The target is a nuclear transport factor 2 family protein from Betaproteobacteria: MHQHDEVLAAIDAYCRGVYHGDIGLLRSVFDPRAQLFAEVRGQAYFRPLDDYLAVVAGRASPASLGQAFAMKPLHIEITGEIAFAKVHCPMFDFHYIDYLSFVRQEGQWKIVNKTFTDVPVAQDRPAPLT

The starting design is an 84-residue minibinder: MFTEEEIEFIKELAKNAGPELREALEKLLEKIEEEGESKEDIRDDPNFSKHFSTEQQLLIMRAFEENGAPEELQNAIMFALFQH

Here is the predicted structure of the unmutated complex.
């Protein structure tokens, strides 16, 4: 089995977990000790995973509000049992860019860090980052 | 902190709203006032959205879009309700 395909599957699970607000799916791809850091329009954030899952549980999901699924990986690097992904995650009027760090644990790729920001003012601008 | 203009926008919207949207907007005003008193940013509260039903979240979003909410107010409230 190709590790690239395994990491792609983990990224897809993450994207669909975000899109559907699927807590079980998100928990299955995150390490429980994962940390989330962000800068969004001048505001810095830190969330341990449980706080992030509380956010997801409390908000209407993109799917429930009729947004089209358009989340996709832009770049993937794999070195041994660690990986990095850059993901474009459009969500309502925000065009998030997520940096996801992975460690392979017991045969599964788990996200241990999510660092993100948005690309503001680009409602009509895609985020074609490489 | 929200400006007087931003607060007045929400108040005017609530004044003319049906009961469900009015309840949602009045609750939003309450949470904004709590932020001002506590100095806590609603965008940092992972439980902010749980004060609103998913229908109330949708009603707020639609009302802001349909009535041209001030840009900074729109950005702050949409981020707080629909955090990534």
């Amino acid at each position: 089995m190709h590790q690239h395909d395994e990491v792609l599957a983990a990224i897809d699970a993450y994207c669909r977990g975000v899109y559907h607000g699927d807590i079980g799916l998100l928990r299955s791809v995150f390490d429980p000790r994962a940390q989330l850091f962000a800068e969004v329009r001048g505001q810095a954030y830190f969330r341990p995973l449980d706080d992030y899952l509380a956010v997801v549980a409390g908000r209407a999901s993109p799917a429930s509000l009729g947004q089209a699924f358009a989340m996709k990986p832009l770049h993937i690097e794999i070195t041994g049992e660690i990986a990095f992904a850059k993901v474009h995650c459009p969500m309502f009027d925000f065009h998030y860019i997520d940096y996801l760090s992975f460690v392979r644990q017991e045969g599964q790729w788990k996200i241990v860090n999510k660092t993100f920001t948005d690309v503001p003012v680009a409602q009509d601008r895609p985020a074609p980052l490489t | 902190m929200f400006t007087e203009e931003e607060i007045e926008f929400i108040k005017e919207l609530a004044k003319n709203a049906g009961p469900e949207l009015r309840e949602a907007l009045e609750k939003l005003l309450e949470k904004i006032e709590e932020e001002g008193e506590s100095k806590e940013d609603i965008r940092d509260d992972p439980n902010f959205s749980k004060h609103f039903s998913t229908e109330q979240q949708l009603l707020i979003m639609r009302a802001f879009e349909e009535n041209g909410a001030p840009e900074e107010l729109q950005n702050a409230i949409m981020f707080a309700l629909f955090q990534h």

The site includes a hydrophobic patch on the target's strands (Val40, Tyr45, Phe94, Tyr96), a helix and loop stretch from Asp51 to Leu65, and the charged loop residues Arg41 and Asp93. The binder meets it with a central loop, three helices and a tail ending in His84. All structures and binding outcomes described here come from computation, not measurement. Each step mutates the parent, the best design so far.

## Step 1: Ser49, Gln57

The mutations are serine 49 to glutamine and glutamine 57 to serine. Ser49 rests against target Gly58 and Arg59, while Gln57 hydrogen-bonds to the target backbone at Gly58 and Ala60. Predicted binding is greatly reduced. Gln49 gains a hydrogen bond to the backbone of target Val55, but Ser57 holds no steady contact, probably being too short.

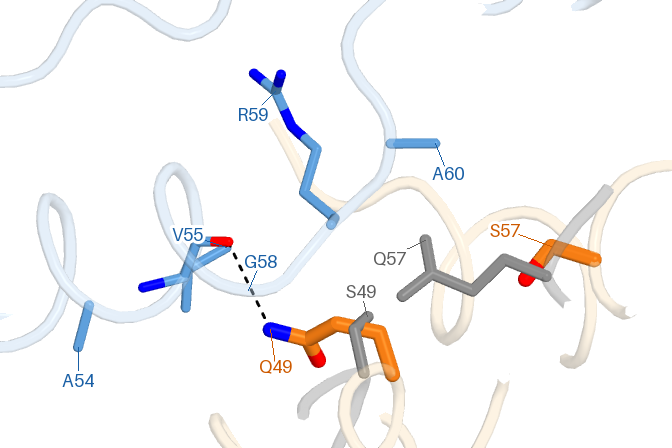
Serine 49 to glutamine and glutamine 57 to serine (old side chains gray, new orange), with target Val55, Gly58, Arg59 and Ala60 (blue). Only one of the repeated predictions is pictured each time, with dashes for its possible hydrogen bonds; the text counts only contacts that most of the models share.

## Step 2: Asp44, Gln57, Gln83

This step changes aspartate 44 to alanine, glutamine 57 to leucine and glutamine 83 to glutamate. The originals hydrogen-bond to target Gln43, the Gly58 and Ala60 backbone, and Arg47, respectively. The predicted effect is strongly negative. The binder cannot be placed reliably, perhaps because several polar anchors change together.

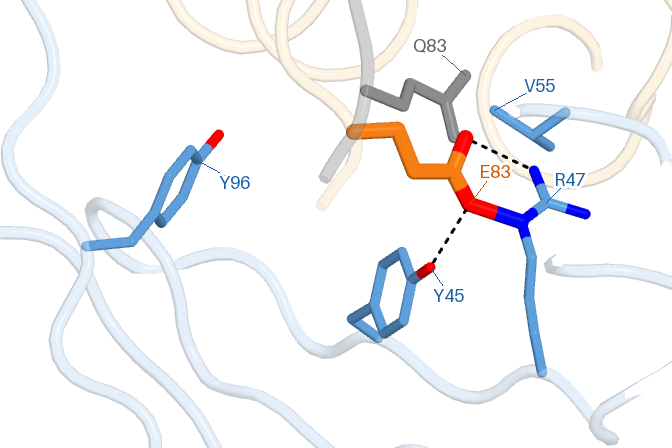
Glutamine 83 to glutamate, with target Tyr45, Arg47, Val55 and Tyr96.

## Step 3: Leu58, Met61, Phe82

Leucine 58 to tyrosine, methionine 61 to valine and phenylalanine 82 to tyrosine alter residues gathered around target Leu65. The variant is inferior by the score. Tyr82 keeps the old contacts, but Tyr58 only grazes Leu65 and Val61 disengages, suggesting looser hydrophobic packing.

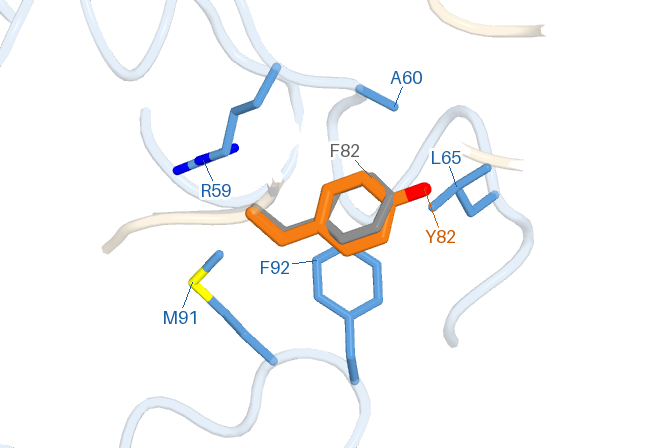
Phenylalanine 82 to tyrosine, with target Arg59, Leu65 and Phe92.

## Step 4: Asp41, Thr54, Met78

The mutations are aspartate 41 to leucine, threonine 54 to valine and methionine 78 to tyrosine. Asp41 hydrogen-bonds to target Gln43, Thr54 touches target Ala60, and Met78 brushes target Phe94. The set is predicted to diminish binding. Tyr78 settles against Phe94, but binder positions 41 and 43 stop hydrogen-bonding to Gln43 and Phe82 leaves target Arg59 and Leu65, losses that may outweigh the gain.

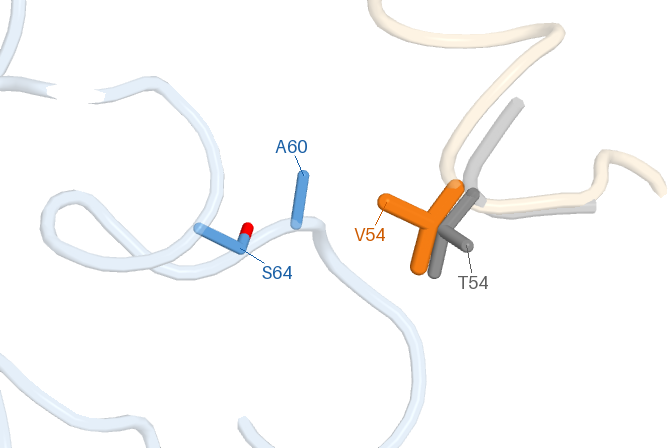
Threonine 54 to valine, with target Ala60 and Ser64.

## Step 5: Arg43, Asn47

Arginine 43 to asparagine accompanies asparagine 47 to aspartate. Arg43 engages target Gln43, Tyr45 and Arg47, whereas Asn47 grazes target Ala54. Predicted binding is reduced. Asn43 disengages, Asp47 meets target Val55, and binder Asp45 pairs with target Arg47. Binder Pro46 loses its backbone hydrogen bond to Val55, suggesting a less favorable seating of the loop.

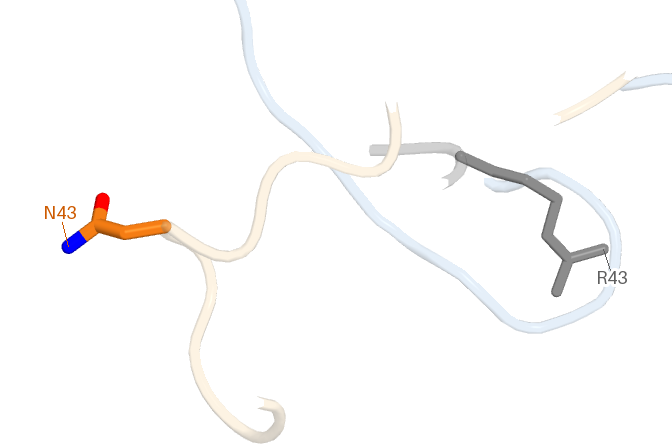
Arginine 43 to asparagine, with the old binder overlaid on the new pose and no target residue near enough to draw.

## Step 6: Phe79, Phe82

This step changes phenylalanine 79 to leucine and phenylalanine 82 to tyrosine. Phe79 covers the hydrophobic patch, and Phe82 touches target Arg59, Leu65 and Phe92. The predicted effect is negative. Tyr82 trades Arg59 for target Ala60, and Leu79 misses target Tyr45 and Tyr96, probably because it spans less surface than a ring.

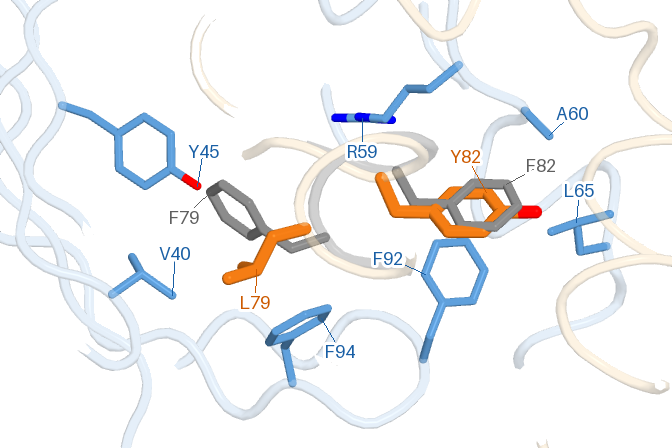
Phenylalanine 79 to leucine and phenylalanine 82 to tyrosine, with target Val40, Tyr45, Phe92 and Phe94.

## Step 7: Thr54, Asn75

The mutations are threonine 54 to aspartate and asparagine 75 to aspartate. Thr54 touches target Ala60, and Asn75 hydrogen-bonds to target Arg41. Predicted binding is improved, and this becomes the parent. Asp54 stays on Ala60, while Asp75 forms a salt bridge with Arg41. That charge pairing is a plausible cause, though neither mutation is tested alone.

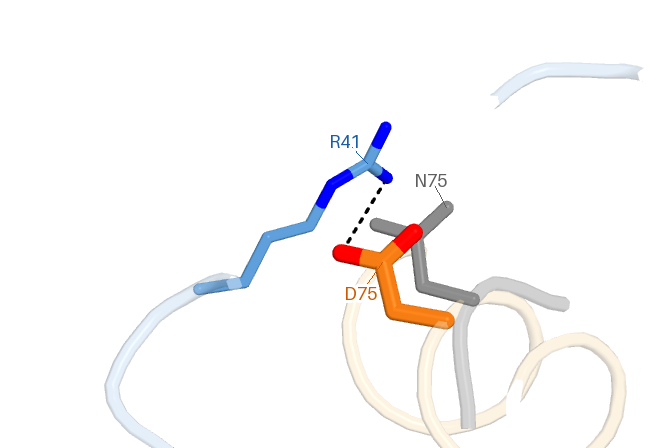
Asparagine 75 to aspartate, with target Arg41.

## Step 8: Glu65, Phe82

Glutamate 65 to histidine accompanies phenylalanine 82 to tyrosine. Glu65 lies near the like-charged target Asp93, and Phe82 touches target Arg59, Leu65 and Phe92. The variant is far inferior by the score. His65 finds no steady partner, and Tyr82 loses Arg59. The added hydroxyl may suit this nonpolar spot poorly, but the contacts hardly explain so large a drop.

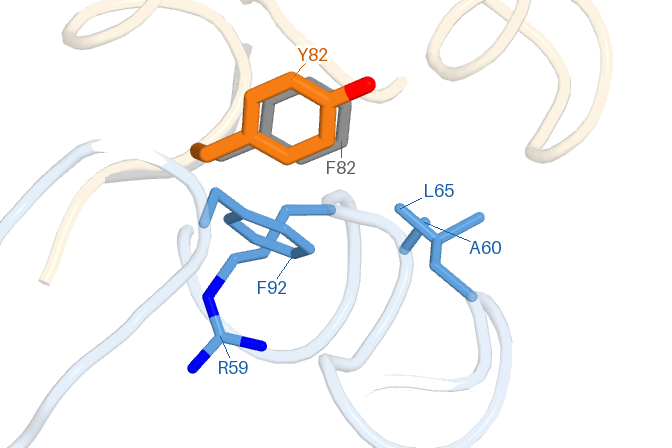
Phenylalanine 82 to tyrosine, with target Arg59, Ala60, Leu65 and Phe92.

## Step 9: Ser49, Met61, Gln83

This step changes serine 49 to alanine, methionine 61 to arginine and glutamine 83 to glycine. Ser49 touches target Gly58 and Arg59, Met61 now touches target Phe92, and Gln83 engages target Arg47, Val55 and Arg59. The set is predicted to boost binding and is carried forward. Ala49 keeps its contacts, Gly83 retains only the backbone hydrogen bond to Arg59, and Arg61 adds a salt bridge to target Asp93, which may outweigh the lost glutamine contacts.

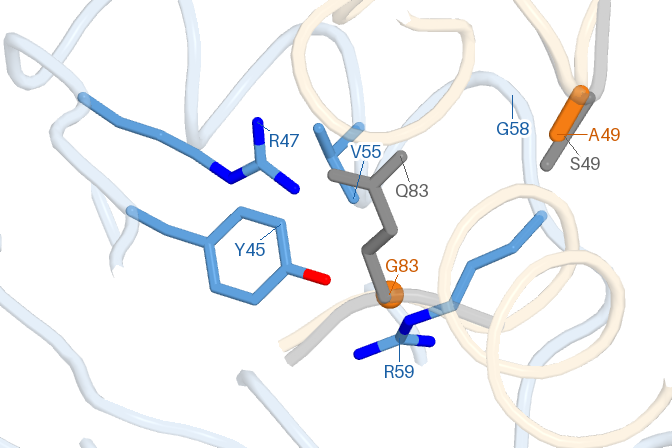
Glutamine 83 to glycine and serine 49 to alanine, with target Arg47, Val55, Gly58 and Arg59.

## Step 10: Arg43, Ala49

The mutations are arginine 43 to lysine and alanine 49 to glutamate. Arg43 lies along target Gln43 and Tyr45, and Ala49 against target Gly58 and Arg59. Predicted binding is sharply reduced. No dependable complex emerges; glutamate may crowd the target backbone, or lysine may substitute poorly for arginine's flat end group.

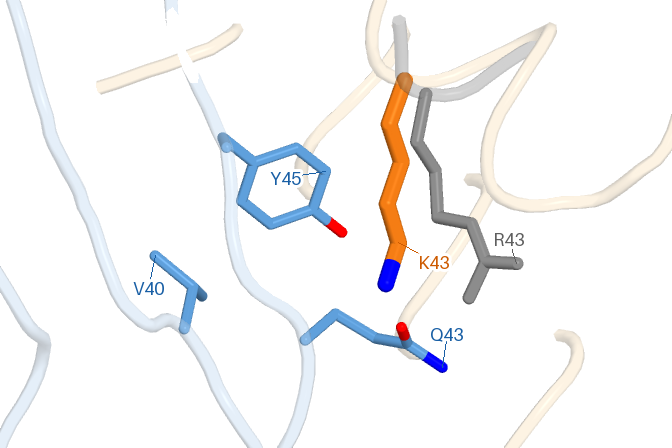
Arginine 43 to lysine, overlaid on the parent's pose, with target Val40, Gln43 and Tyr45.

## Step 11: Glu65, Phe82

Glutamate 65 to aspartate comes with phenylalanine 82 to methionine. Glu65 neighbors target Asp93, and Phe82 touches target Leu65 and Phe92. The predicted effect is strongly negative. Asp65 preserves the like-charge pairing. Met82 touches target Met91 and Phe92 and bonds through its backbone to target Arg59, but may fill the space less well than a ring.

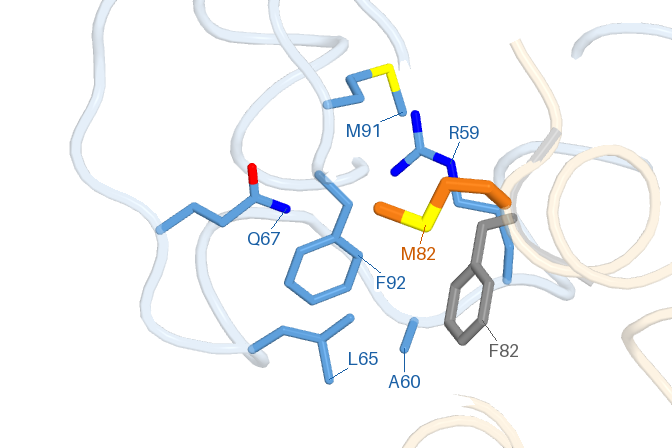
Phenylalanine 82 to methionine, with target Arg59, Leu65, Met91 and Phe92.

## Step 12: Asp54, Asp75, Met78

This step changes aspartate 54 to threonine, aspartate 75 to asparagine and methionine 78 to aspartate. The originals contact target Ala60, Arg41 and Phe94, respectively. The variant is inferior by the score. Asn75 offers Arg41 a hydrogen bond instead of a salt bridge, and Asp78 brings negative charge near target Asp93; both probably contribute.

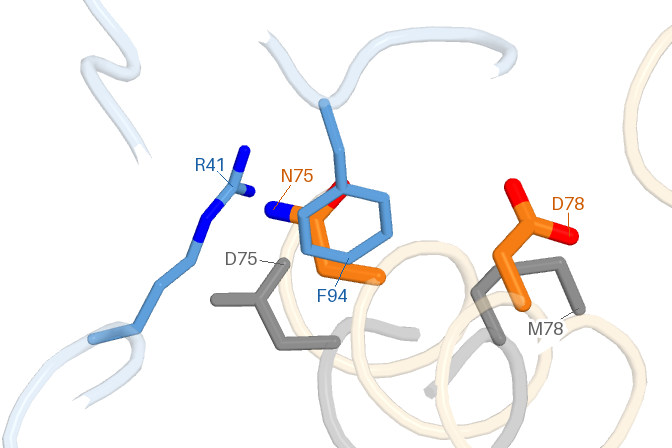
Aspartate 75 to asparagine and methionine 78 to aspartate, with target Arg41 and Phe94.

## Step 13: Arg43, Ala49

The mutations are arginine 43 to tyrosine and alanine 49 to arginine. Arg43 rests on target Gln43 and Tyr45, and Ala49 on target Gly58 and Arg59. The pair is predicted to diminish binding greatly. The binder's placement is uncertain. As in steps 1 and 10, position 49 may lack room for a long side chain, though it never changes alone.

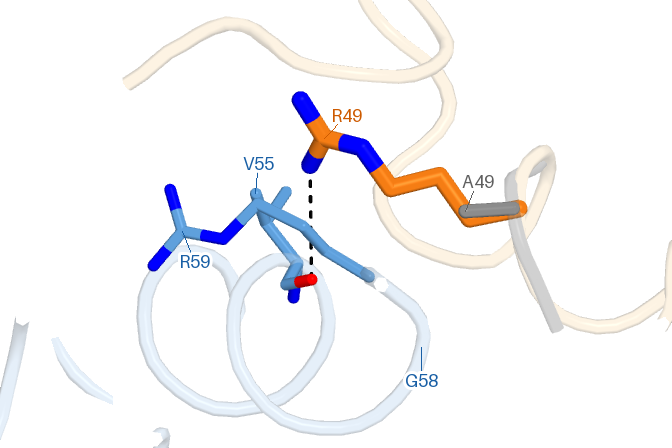
Alanine 49 to arginine, with target Val55, Gly58 and Arg59.

## Step 14: Lys50, Glu65

Lysine 50 to serine accompanies glutamate 65 to arginine. Lys50 touches target Gly58, and Glu65 sits near target Asp93. The variant is superior by the score and becomes the parent. Ser50 only skims Gly58, while Arg65 joins binder Arg61 in bridging to Asp93. Turning repulsion into attraction is the likely benefit, although the serine may contribute.

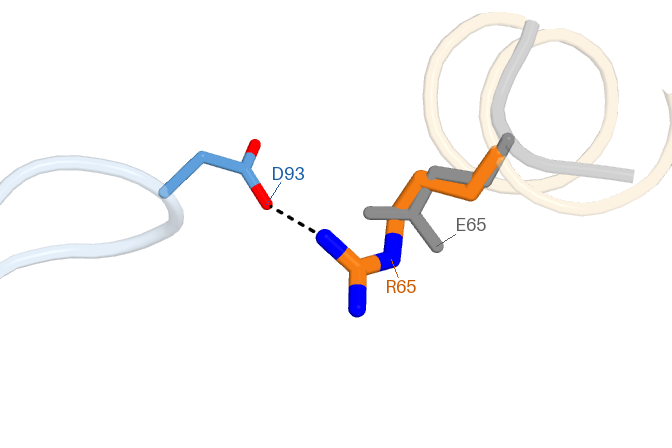
Glutamate 65 to arginine, with target Asp93.

## Step 15: Asp54, Arg65, Phe82

This step changes aspartate 54 to glutamate, arginine 65 to histidine and phenylalanine 82 to arginine. The originals contact target Ala60, Asp93 and Phe92, respectively. Predicted binding is greatly reduced. Glu54 gains target Ser64 and Leu65, but His65 loses the salt bridge and Arg82 sets a charged residue against Phe92, probably a poor trade.

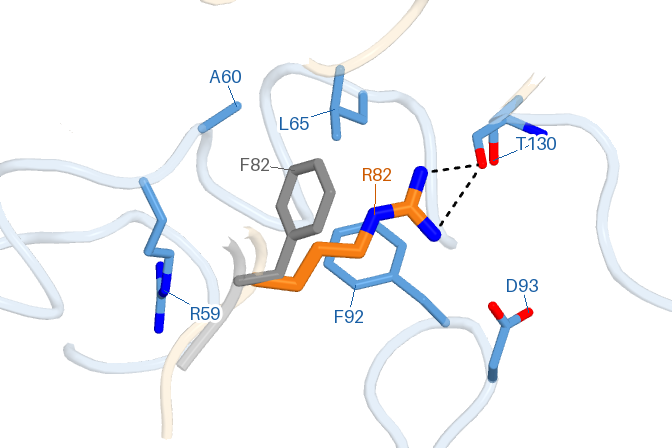
Phenylalanine 82 to arginine, with target Arg59, Leu65, Phe92 and Asp93.

## Step 16: Arg61, Phe82

The mutations are arginine 61 to serine and phenylalanine 82 to leucine. Arg61 pairs with target Asp93, and Phe82 touches target Phe92. The predicted effect is negative. Leu82 still reaches Phe92, but Ser61 has no lasting contact, so the missing salt bridge is a likely cost.

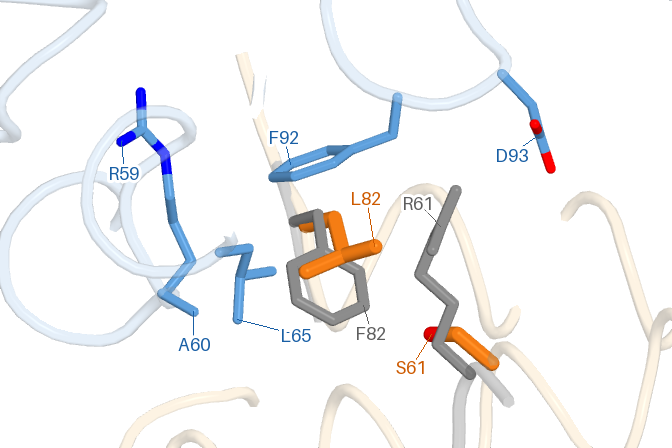
Arginine 61 to serine and phenylalanine 82 to leucine, with target Phe92 and Asp93.

## Step 17: Arg61, Phe79

Arginine 61 to lysine comes with phenylalanine 79 to glutamate. Arg61 pairs with target Asp93, and Phe79 covers target Val40, Tyr45 and Phe94. Together they are predicted to diminish binding. Lys61 keeps the salt bridge, whereas Glu79 scarcely meets the patch, suggesting that a carboxylate cannot replace the nonpolar ring.

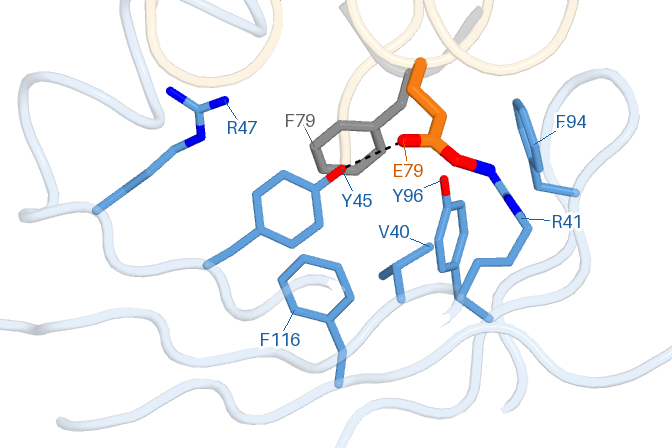
Phenylalanine 79 to glutamate, with target Val40, Tyr45 and Phe94.

## Step 18: Asp54, Met78

This step changes aspartate 54 to threonine and methionine 78 to aspartate. Asp54 touches target Ala60, and Met78 target Phe94. The variant is far inferior by the score. Thr54 keeps its contact, but Asp78 leaves Phe94 and lies near target Asp93. Binder Asp75 is retained here, which strengthens the suspicion from step 12 that an acid at 78 is unfavorable.

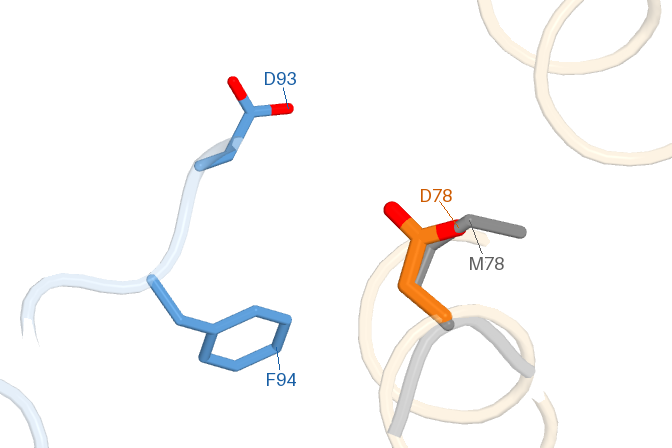
Methionine 78 to aspartate, with target Asp93 and Phe94.

## Step 19: Arg43, Gly83

The mutations are arginine 43 to isoleucine and glycine 83 to alanine. Arg43 touches target Gln43 and Tyr45, and the backbones at 43 and 83 bond to target Arg47 and Arg59. Predicted binding is reduced. The backbone bonds survive, but Ile43 misses Tyr45 and binder Asp41 loses Gln43, which may account for the decline.

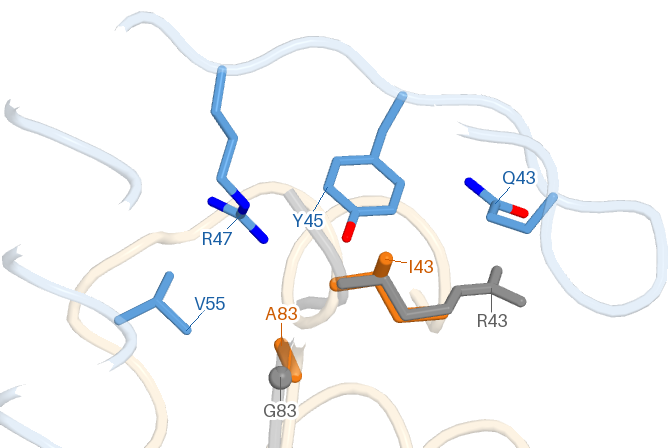
Arginine 43 to isoleucine and glycine 83 to alanine, with target Gln43, Tyr45, Arg47 and Val55.

## The resulting design

The best design carries the mutations of steps 7, 9 and 14 and is far superior to the start by the score, with a confidently predicted interface: MFTEEEIEFIKELAKNAGPELREALEKLLEKIEEEGESKEDIRDDPNFASHFSDEQQLLIRRAFRENGAPEELQDAIMFALFGH

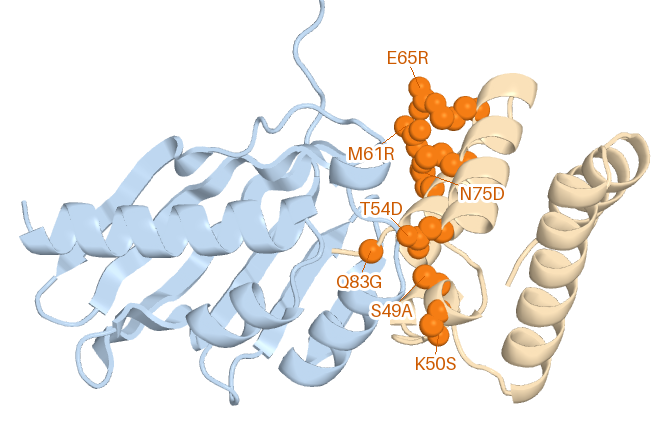
The final complex, with the target pale blue, the binder pale orange and side chains that differ from the start as orange spheres.

## What the target wants

Every step combines mutations, so preferences at single positions are inferred. The predictions favor complementary charge: arginines at binder positions 61 and 65 facing target Asp93, and aspartate at 75 facing target Arg41. They also favor nonpolar cover, with Phe79 on target Val40, Tyr45 and Phe94, Met78 on target Phe94, and Phe82 on target Phe92.

Elsewhere on the binder, they favor a small residue at 49, Gln57 for hydrogen bonds to the target backbone, and Arg43 along target Gln43 and Tyr45. Glycine suffices at 83. Binder His84 nestles among target Cys89, Met91, Tyr96 and Phe116 and hydrogen-bonds to target Asp98 and Lys114; it looks like an anchor but is never varied.

The predictions argue against acids near target Asp93, long side chains at binder position 49, short ones at 57 or 61, and replacing the binder's Arg43, Phe79 or Phe82.